The starting design is a 76-residue minibinder of three helices, modelled against a hemerythrin HHE cation binding domain-containing protein from Oxalobacteraceae.

Target: MASIHHPNARRPRDAFAESPIKTLRRDHDLIRKLADKYLNGHSLDVRRQAAIQLVQAIHTHSRLEEAVFYPGVRKIEPNLVAHFEEEHLNVDDMLAALQGMHIDERRADMLMRDMIQSTLAHIREEEEELFPMLELAQLDLSAVALEMQVFEANLVHMQAQFGKLGVRH

Starting design: QKEGIIASFWILMQNVIFALYLMAKGKLSSETLDKIIKQAKKALEEAKKRGNKEEVEEIEEVLEIFEELKKELESQ

Backbone model:
């Protein structure tokens, strides 16, 4: 990653990188908040916006875990990590099925609710079973923390590049 | 004409980014690519049902990228 401009240009130092578990808990908290907003939304517009944001948050969070976090911690509990990866496949199938549906449709609402239930159970299971094991093992996650930051920076950069493809011709 | 819950193109572009990231790290698997292709094909089916020709063309371009990556993975 290169720092081209000076608004907030400096890379965080490794000594001050946020722990991976804290990063994932923050993502989980966002997902929980968006899920609650969908489930308790008073208007279709509120639910539509929550659904869009929730799908994006879930998809991005899952990719970060699969690309960086799970490989970085797999050796501690390889069977548990494999189980979580299977749960990702199930949620990803639901995300794919939601493509092209309108929020007004009953089937879209039913699928959203199933996806939320599965996702909330999945992140609770991570927080209750995997995270305590990593903390007890006192695993040094500083390399994972740095790679998570690199993953995020690469996503932002490539999103900007691919966002321009829709303007061809 | 109404926008869907998920912008199909957003998910596909994220999956291109994810695949390219994994390829650069030497970590892209055939299983991951098969999952991504399955999702893109489902998005293509929905775009065709809506009759949105621009969306269909964009998804087809993305599928070509994924299928070329798959060929390279299988030949190496």
């Amino acid at each position: 990653m290169a720092s081209i401009h000076h608004p907030n240009a400096r890379r965080p130092r490794d000594a001050f990188a946020e722990s991976p578990i804290k990063t994932l808990r923050r993502d989980h908290d966002l997902i929980r908040k968006l899920a609650d907003k969908y489930l308790n939304g008073h208007s279709l517009d509120v639910r539509r916006q929550a659904a869009i944001q929730l799908v994006q948050a879930i998809h991005t969070h899952s990719r970060l875990e699969e690309a960086v976090f799970y490989p970085g911690v797999r050796k501690i509990e390889p069977n548990l990590v494999a189980h979580f990866e299977e749960e990702h496949l199930n949620v990803d199938d639901m995300l794919a099925a939601l493509q092209g549906m309108h929020i007004d449709e009953r089937r879209a609402d039913m699928l959203m609710r199933d996806m939320i239930q599965s996702t909330l159970a999945h992140i609770r299971e991570e927080e209750e079973e995997l995270f305590p094991m990593l903390e007890l093992a006192q695993l040094d996650l500083s390399a994972v923390a740095l790679e998570m930051q690199v993953f995020e920076a690469n996503l932002v950069h490539m999103q900007a590049q691919f966002g321009k493809l829709g303007v061809r011709h | 004409q109404k926008e869907g819950i998920i912008a199909s193109f957003w998910i596909l572009m994220q999956n291109v980014i994810f695949a390219l990231y994994l390829m650069a790290k030497g970590k892209l698997s055939s299983e991951t690519l098969d999952k991504i292709i399955k999702q893109a094909k489902k998005a293509l089916e929905e775009a065709k049902k809506r009759g949105n020709k621009e969306e269909v063309e964009e998804i087809e371009e993305v599928l070509e990228i994924f299928e070329e990556l798959k060929k390279e993975l299988e030949s190496q």

The binder's first helix lies along a largely helical target surface, touching His59, Arg63, Ala67 and the stretch from Phe151 to Phe162. Its N-terminal loop pairs backbone to backbone with the target's loop at Met101, and its second helix reaches target Ala96. All structures and effects here are computed rather than measured, each effect coming from a comparison of predicted interfaces.

## Design 1: positions 18 and 22

With serine in place of Phe18 and phenylalanine in place of Leu22, the design scores far below the start. Phe18 originally rests against target Arg63 and Phe151, and Leu22 against target Ala67. The variant cannot be placed reliably, so lost ring packing and crowding at 22 are only possible explanations.

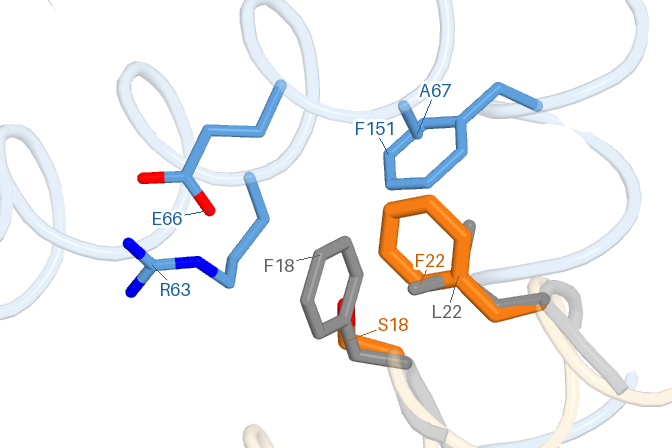
Serine replacing Phe18 and phenylalanine replacing Leu22 near target Arg63, Ala67 and Phe151, with old side chains gray, new ones orange and target residues blue. In every panel, a dashed line is a polar contact in that particular model; the description keeps to bonds found in a majority of the models.

## Design 2: positions 8, 18, 46 and 58

Aspartate in place of Ser8, lysine in place of Phe18, asparagine in place of Glu46 and aspartate in place of Glu58 are together predicted to diminish binding greatly. Again no dependable binding arrangement emerges. Only Phe18 had substantial target contact, making its loss the likeliest cause, and lysine would bring positive charge near target Arg63.

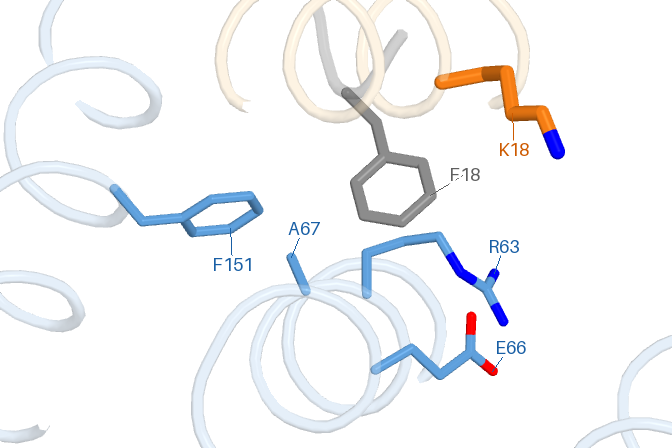
Lysine replacing Phe18 near target Arg63, Glu66, Ala67 and Phe151.

## Design 3: positions 15 and 58

Aspartate in place of Asn15, with proline in place of Glu58, outperforms the start in silico. Asp15 keeps the hydrogen bond to target His59 and adds a salt bridge to target Arg63, while neither residue at 58 makes lasting contact. The binder shifts, and its Gly4 and Ile6 now pair with the target's backbone. The new charge pair is a plausible cause, and both substitutions are kept.

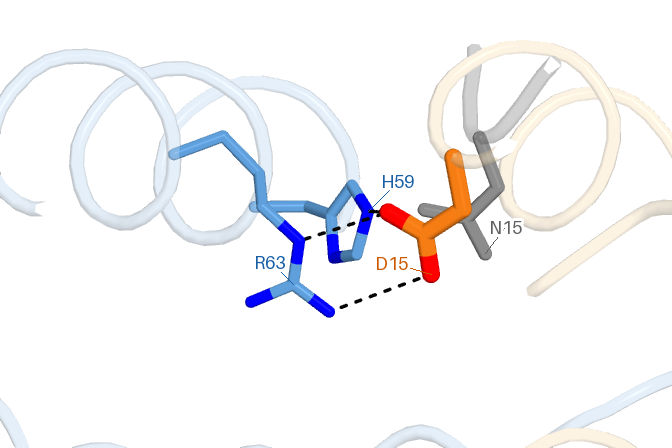
Aspartate replacing Asn15 beside target His59 and Arg63.

## Design 4: position 14

Valine in place of Gln14 is expected to enhance affinity over design 3. It gives up a hydrogen bond to target Thr60, still packs against target His59 and Leu155, and adds Arg63. The binder shifts again, bringing its Phe9 onto target Phe162. A compact nonpolar side chain apparently fits better here, and Val14 is carried forward.

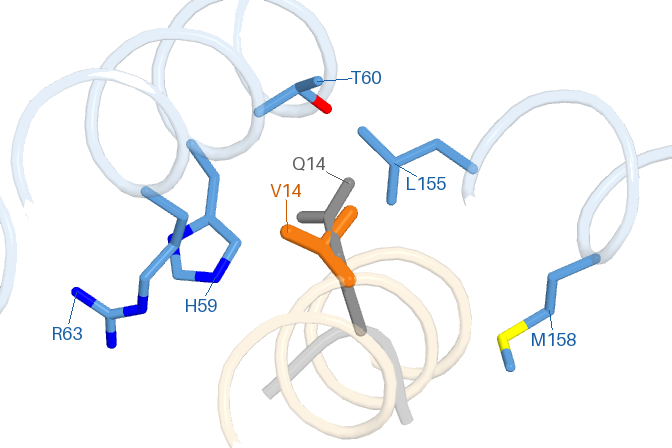
Valine replacing Gln14 among target His59, Thr60, Arg63 and Leu155.

## Design 5: positions 9 and 58

Tryptophan in place of Phe9 and glutamate in place of Pro58 score level with design 4, which stays the best design so far. Either ring at 9 meets target Phe162, and Glu58 gains a salt bridge to target Arg168 without net benefit.

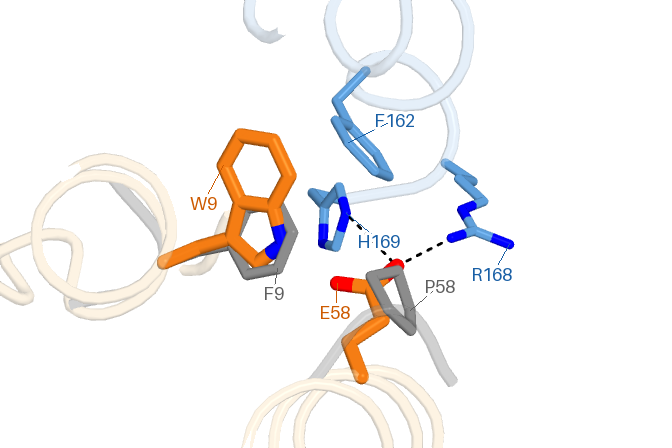
Tryptophan replacing Phe9 and glutamate replacing Pro58 near target Phe162 and Arg168.

## Design 6: positions 15 and 17

For leucine in place of both Asp15 and Ile17, the predicted effect is strongly negative. The binder sits differently: Leu15 loses aspartate's bonds to target His59 and Arg63, while residue 17 leaves the target's Phe151, Asn154, Leu155 and Met158 for His59, Thr60 and Arg63. Losing the polar anchor may let the helix move, though either substitution could be responsible.

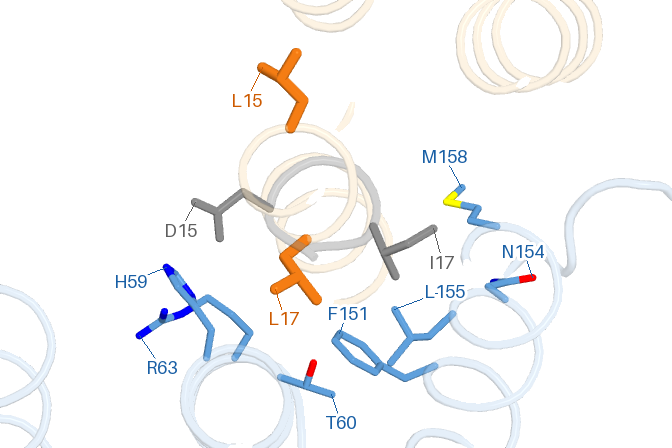
Leucines replacing Asp15 and Ile17, with target His59, Arg63, Phe151 and Met158.

## Design 7: positions 2 and 35

Histidine in place of both Lys2 and Lys35 underperforms design 4 in silico. Lys2 has no lasting contact, and His2 only grazes target His102. Both residues at 35 merely brush the surface near target Asp92. These faint contacts do not explain the decline.

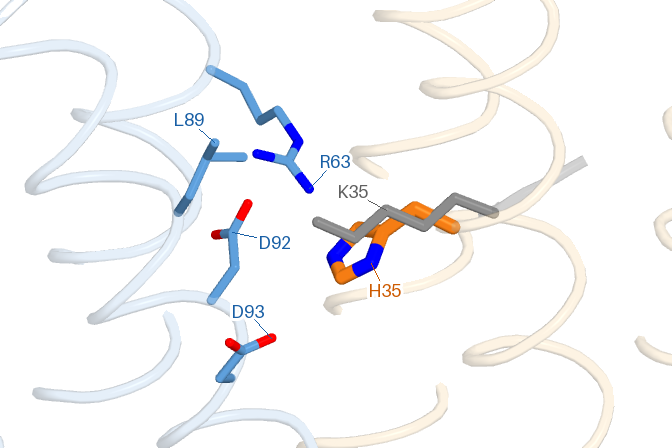
Histidine replacing Lys35 near target Arg63, Leu89, Asp92 and Asp93.

## Design 8: positions 17 and 27

Valine in place of Ile17 and methionine in place of Lys27 are predicted to boost binding relative to design 4. Val17 retains all of isoleucine's partners, and Met27 settles against target Pro71, which lysine only brushed. Binder Val62 also reaches target Phe162. The added nonpolar contact may account for the gain, and both substitutions join the best design so far.

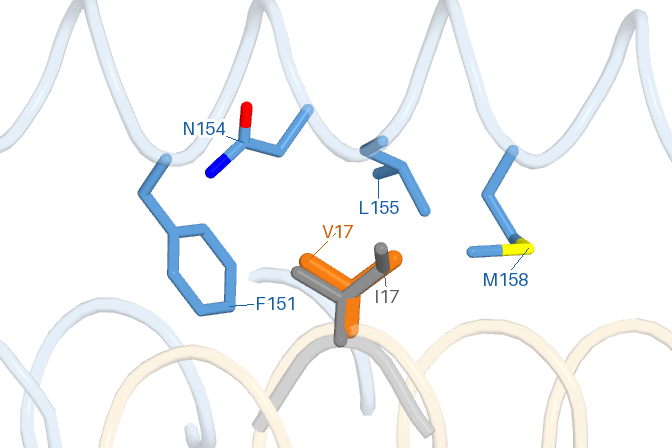
Valine replacing Ile17 against target Phe151, Asn154, Leu155 and Met158.

## Design 9: position 8

Alanine in place of Ser8 leaves predicted binding essentially unchanged from design 8. It trades a glancing contact with target Gln56 for packing against target Gln99, suggesting the hydroxyl is dispensable.

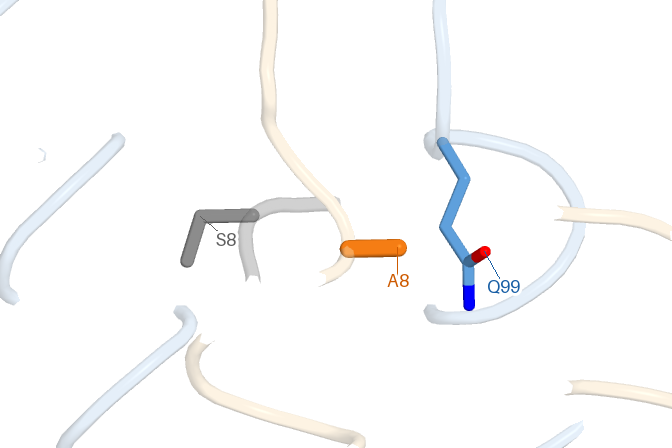
Alanine replacing Ser8 near target Gln99, with the old binder laid onto the new pose.

## Design 10: positions 17 and 21

With glutamine in place of Val17 and methionine in place of Tyr21, the design matches design 8 in silico. Gln17 keeps valine's partners and adds a hydrogen bond to target Asn154. Met21 still touches target Ala67 and Phe151 but loses Val68 and the hydrogen bond to Glu147. Gains and losses may cancel.

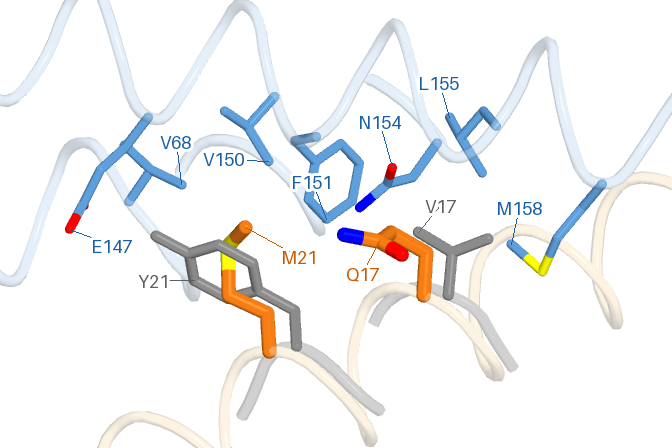
Glutamine replacing Val17 and methionine replacing Tyr21 near target Glu147, Phe151 and Asn154.

## Design 11: positions 21 and 34

The predicted effect of histidine in place of Tyr21 and asparagine in place of Asp34 is neutral against design 8. Like tyrosine, histidine offers a ring to target Val68 and Phe151 and a hydrogen bond to Glu147, which may explain the tie. Neither residue at 34 engages the target.

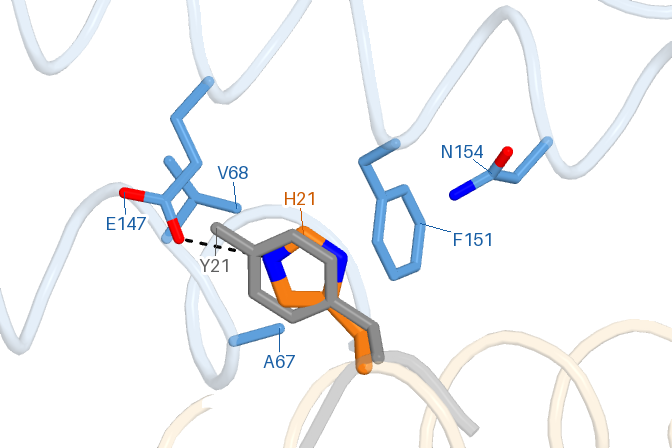
Histidine replacing Tyr21 among target Ala67, Val68, Glu147 and Phe151.

## Design 12: position 4

Serine in place of Gly4 scores about the same as design 8. The backbone bond to target Ile103 persists and serine adds a hydrogen bond to target Arg48, while binder Ile11 loses its backbone bond to target His59.

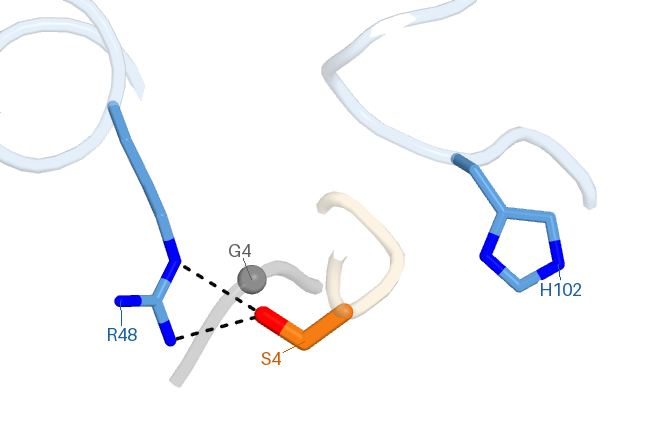
Serine replacing Gly4 near target Arg48 and His102.

## Design 13: positions 5 and 21

Tyrosine in place of Ile5, with histidine in place of Tyr21, is expected to leave affinity near that of design 8. Residue 5 stays against target His102 and exchanges target Gly100 for Met101, while His21 again preserves the bond to target Glu147.

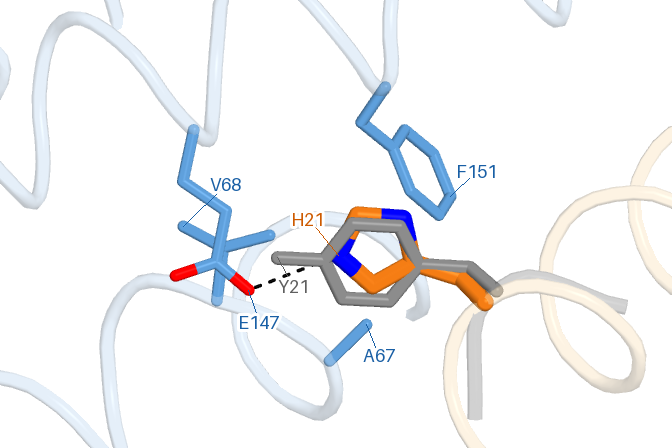
Histidine replacing Tyr21 beside target Val68, Glu147 and Phe151.

## Design 14: positions 6 and 61

Leucine in place of Ile6 and aspartate in place of Glu61 perform on a par with design 8 in silico. Leu6 swaps target Val55 for Ala51 and Ile52, keeping Leu98, Ile103 and the backbone bond to Met101. This hydrophobic patch seems to accept either isomer. Position 61 makes no lasting contact.

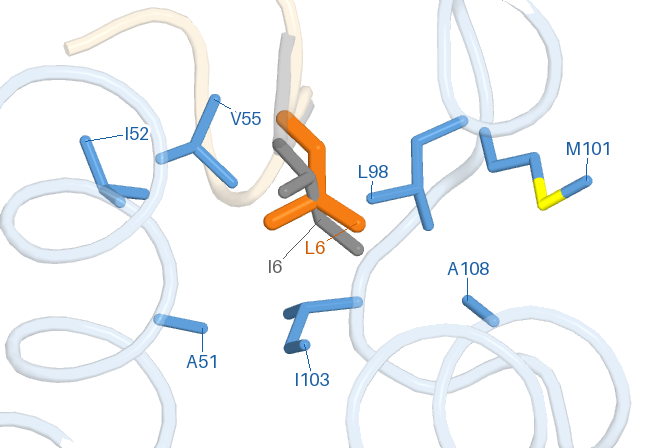
Leucine replacing Ile6 among target Ala51, Ile52, Val55, Leu98 and Ile103.

## Design 15: positions 43 and 46

Glutamate in place of Ala43 and phenylalanine in place of Glu46 make no appreciable predicted difference to design 8. Residue 43 loosens its contact with target Gln99 as Phe46 spreads from target Gly100 onto Gln99, perhaps an even exchange.

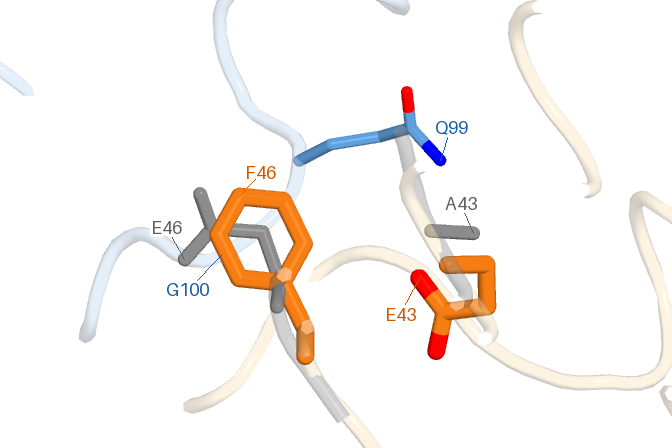
Glutamate replacing Ala43 and phenylalanine replacing Glu46 beside target Gln99 and Gly100.

## Design 16: positions 5, 10, 11 and 18

A design with tyrosine in place of Ile5, proline in place of Trp10, leucine in place of Ile11 and tryptophan in place of Phe18 scores above design 8. Tyr5 keeps only target Gly100. Pro10 keeps only target Gln56, shedding Leu155, Gln159 and a hydrogen bond to Thr60. Leu11 adds target Gln56 and Gln99 to Val55 and His59, while Trp18 holds target Arg63 and Phe151 but releases Glu66 and Ala67. Proline is often tolerated near the start of a helix, and Leu11 may fit better, but no single substitution can be credited. All four are kept.

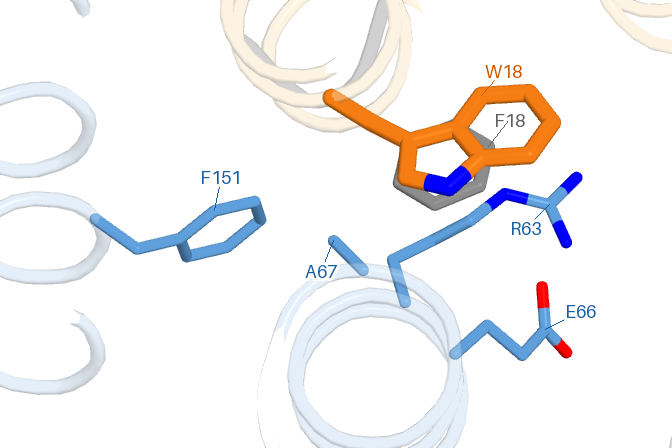
Tryptophan replacing Phe18 near target Arg63, Glu66, Ala67 and Phe151.

## Design 17: positions 1, 13, 18 and 54

Serine in place of Gln1, leucine in place of Met13, phenylalanine in place of Trp18 and lysine in place of Glu54 score level with design 16 and are not kept. Phe18 regains target Glu66 and Ala67, while Leu13 loses target Met158. Residue 1 drops its faint contact with target His102, and Lys54 loosens against target Val167. Either aromatic residue appears acceptable at 18.

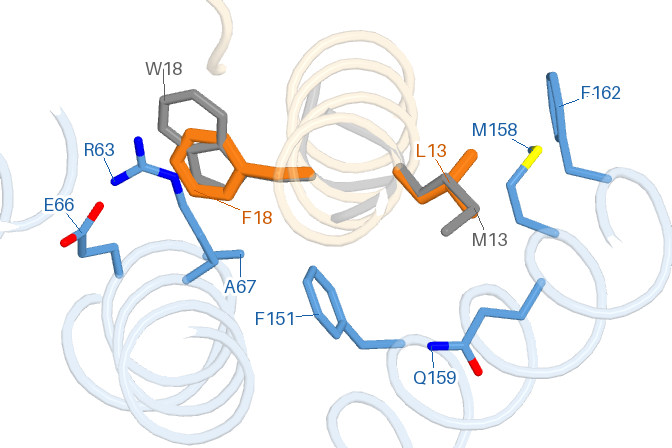
Phenylalanine replacing Trp18 and leucine replacing Met13 near target Arg63, Phe151, Met158 and Phe162.

## The final design

Design 16 is the overall best, scoring far above the start with a confidently predicted interface. It carries Tyr5, Pro10, Leu11, Val14, Asp15, Val17, Trp18, Met27 and Pro58.

Final sequence: QKEGYIASFPLLMVDVVWALYLMAKGMLSSETLDKIIKQAKKALEEAKKRGNKEEVEPIEEVLEIFEELKKELESQ

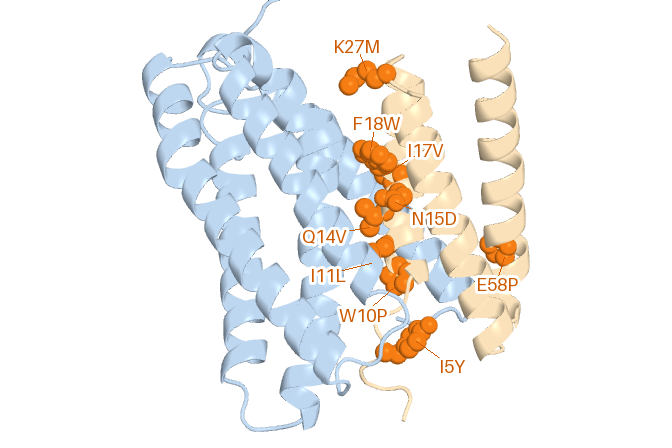
The final complex, with the target pale blue, the binder pale orange and side chains that differ from the start as orange spheres.

## What the target wants

The predictions favor an interface carried by the binder's first helix, with compact nonpolar valine at 14, aspartate at 15 facing target His59 and Arg63, and an aromatic ring at 18 against target Arg63 and Phe151. Position 17 accepts isoleucine, valine or glutamine against the target's Phe151 to Met158 stretch, and 21 accepts tyrosine or histidine bonded to target Glu147, or methionine when paired with Gln17. On the flanks, they favor isoleucine or leucine at 6 near target Leu98, backbone pairing with target Met101 and Ile103, and possibly methionine at 27 against target Pro71.

They argue against serine or lysine at 18, the leucine pair at 15 and 17, and the histidine pair at 2 and 35, although each was tested only in combination. Extra polar bonds at the rim, as to target Arg48 or Arg168, bring no net predicted gain.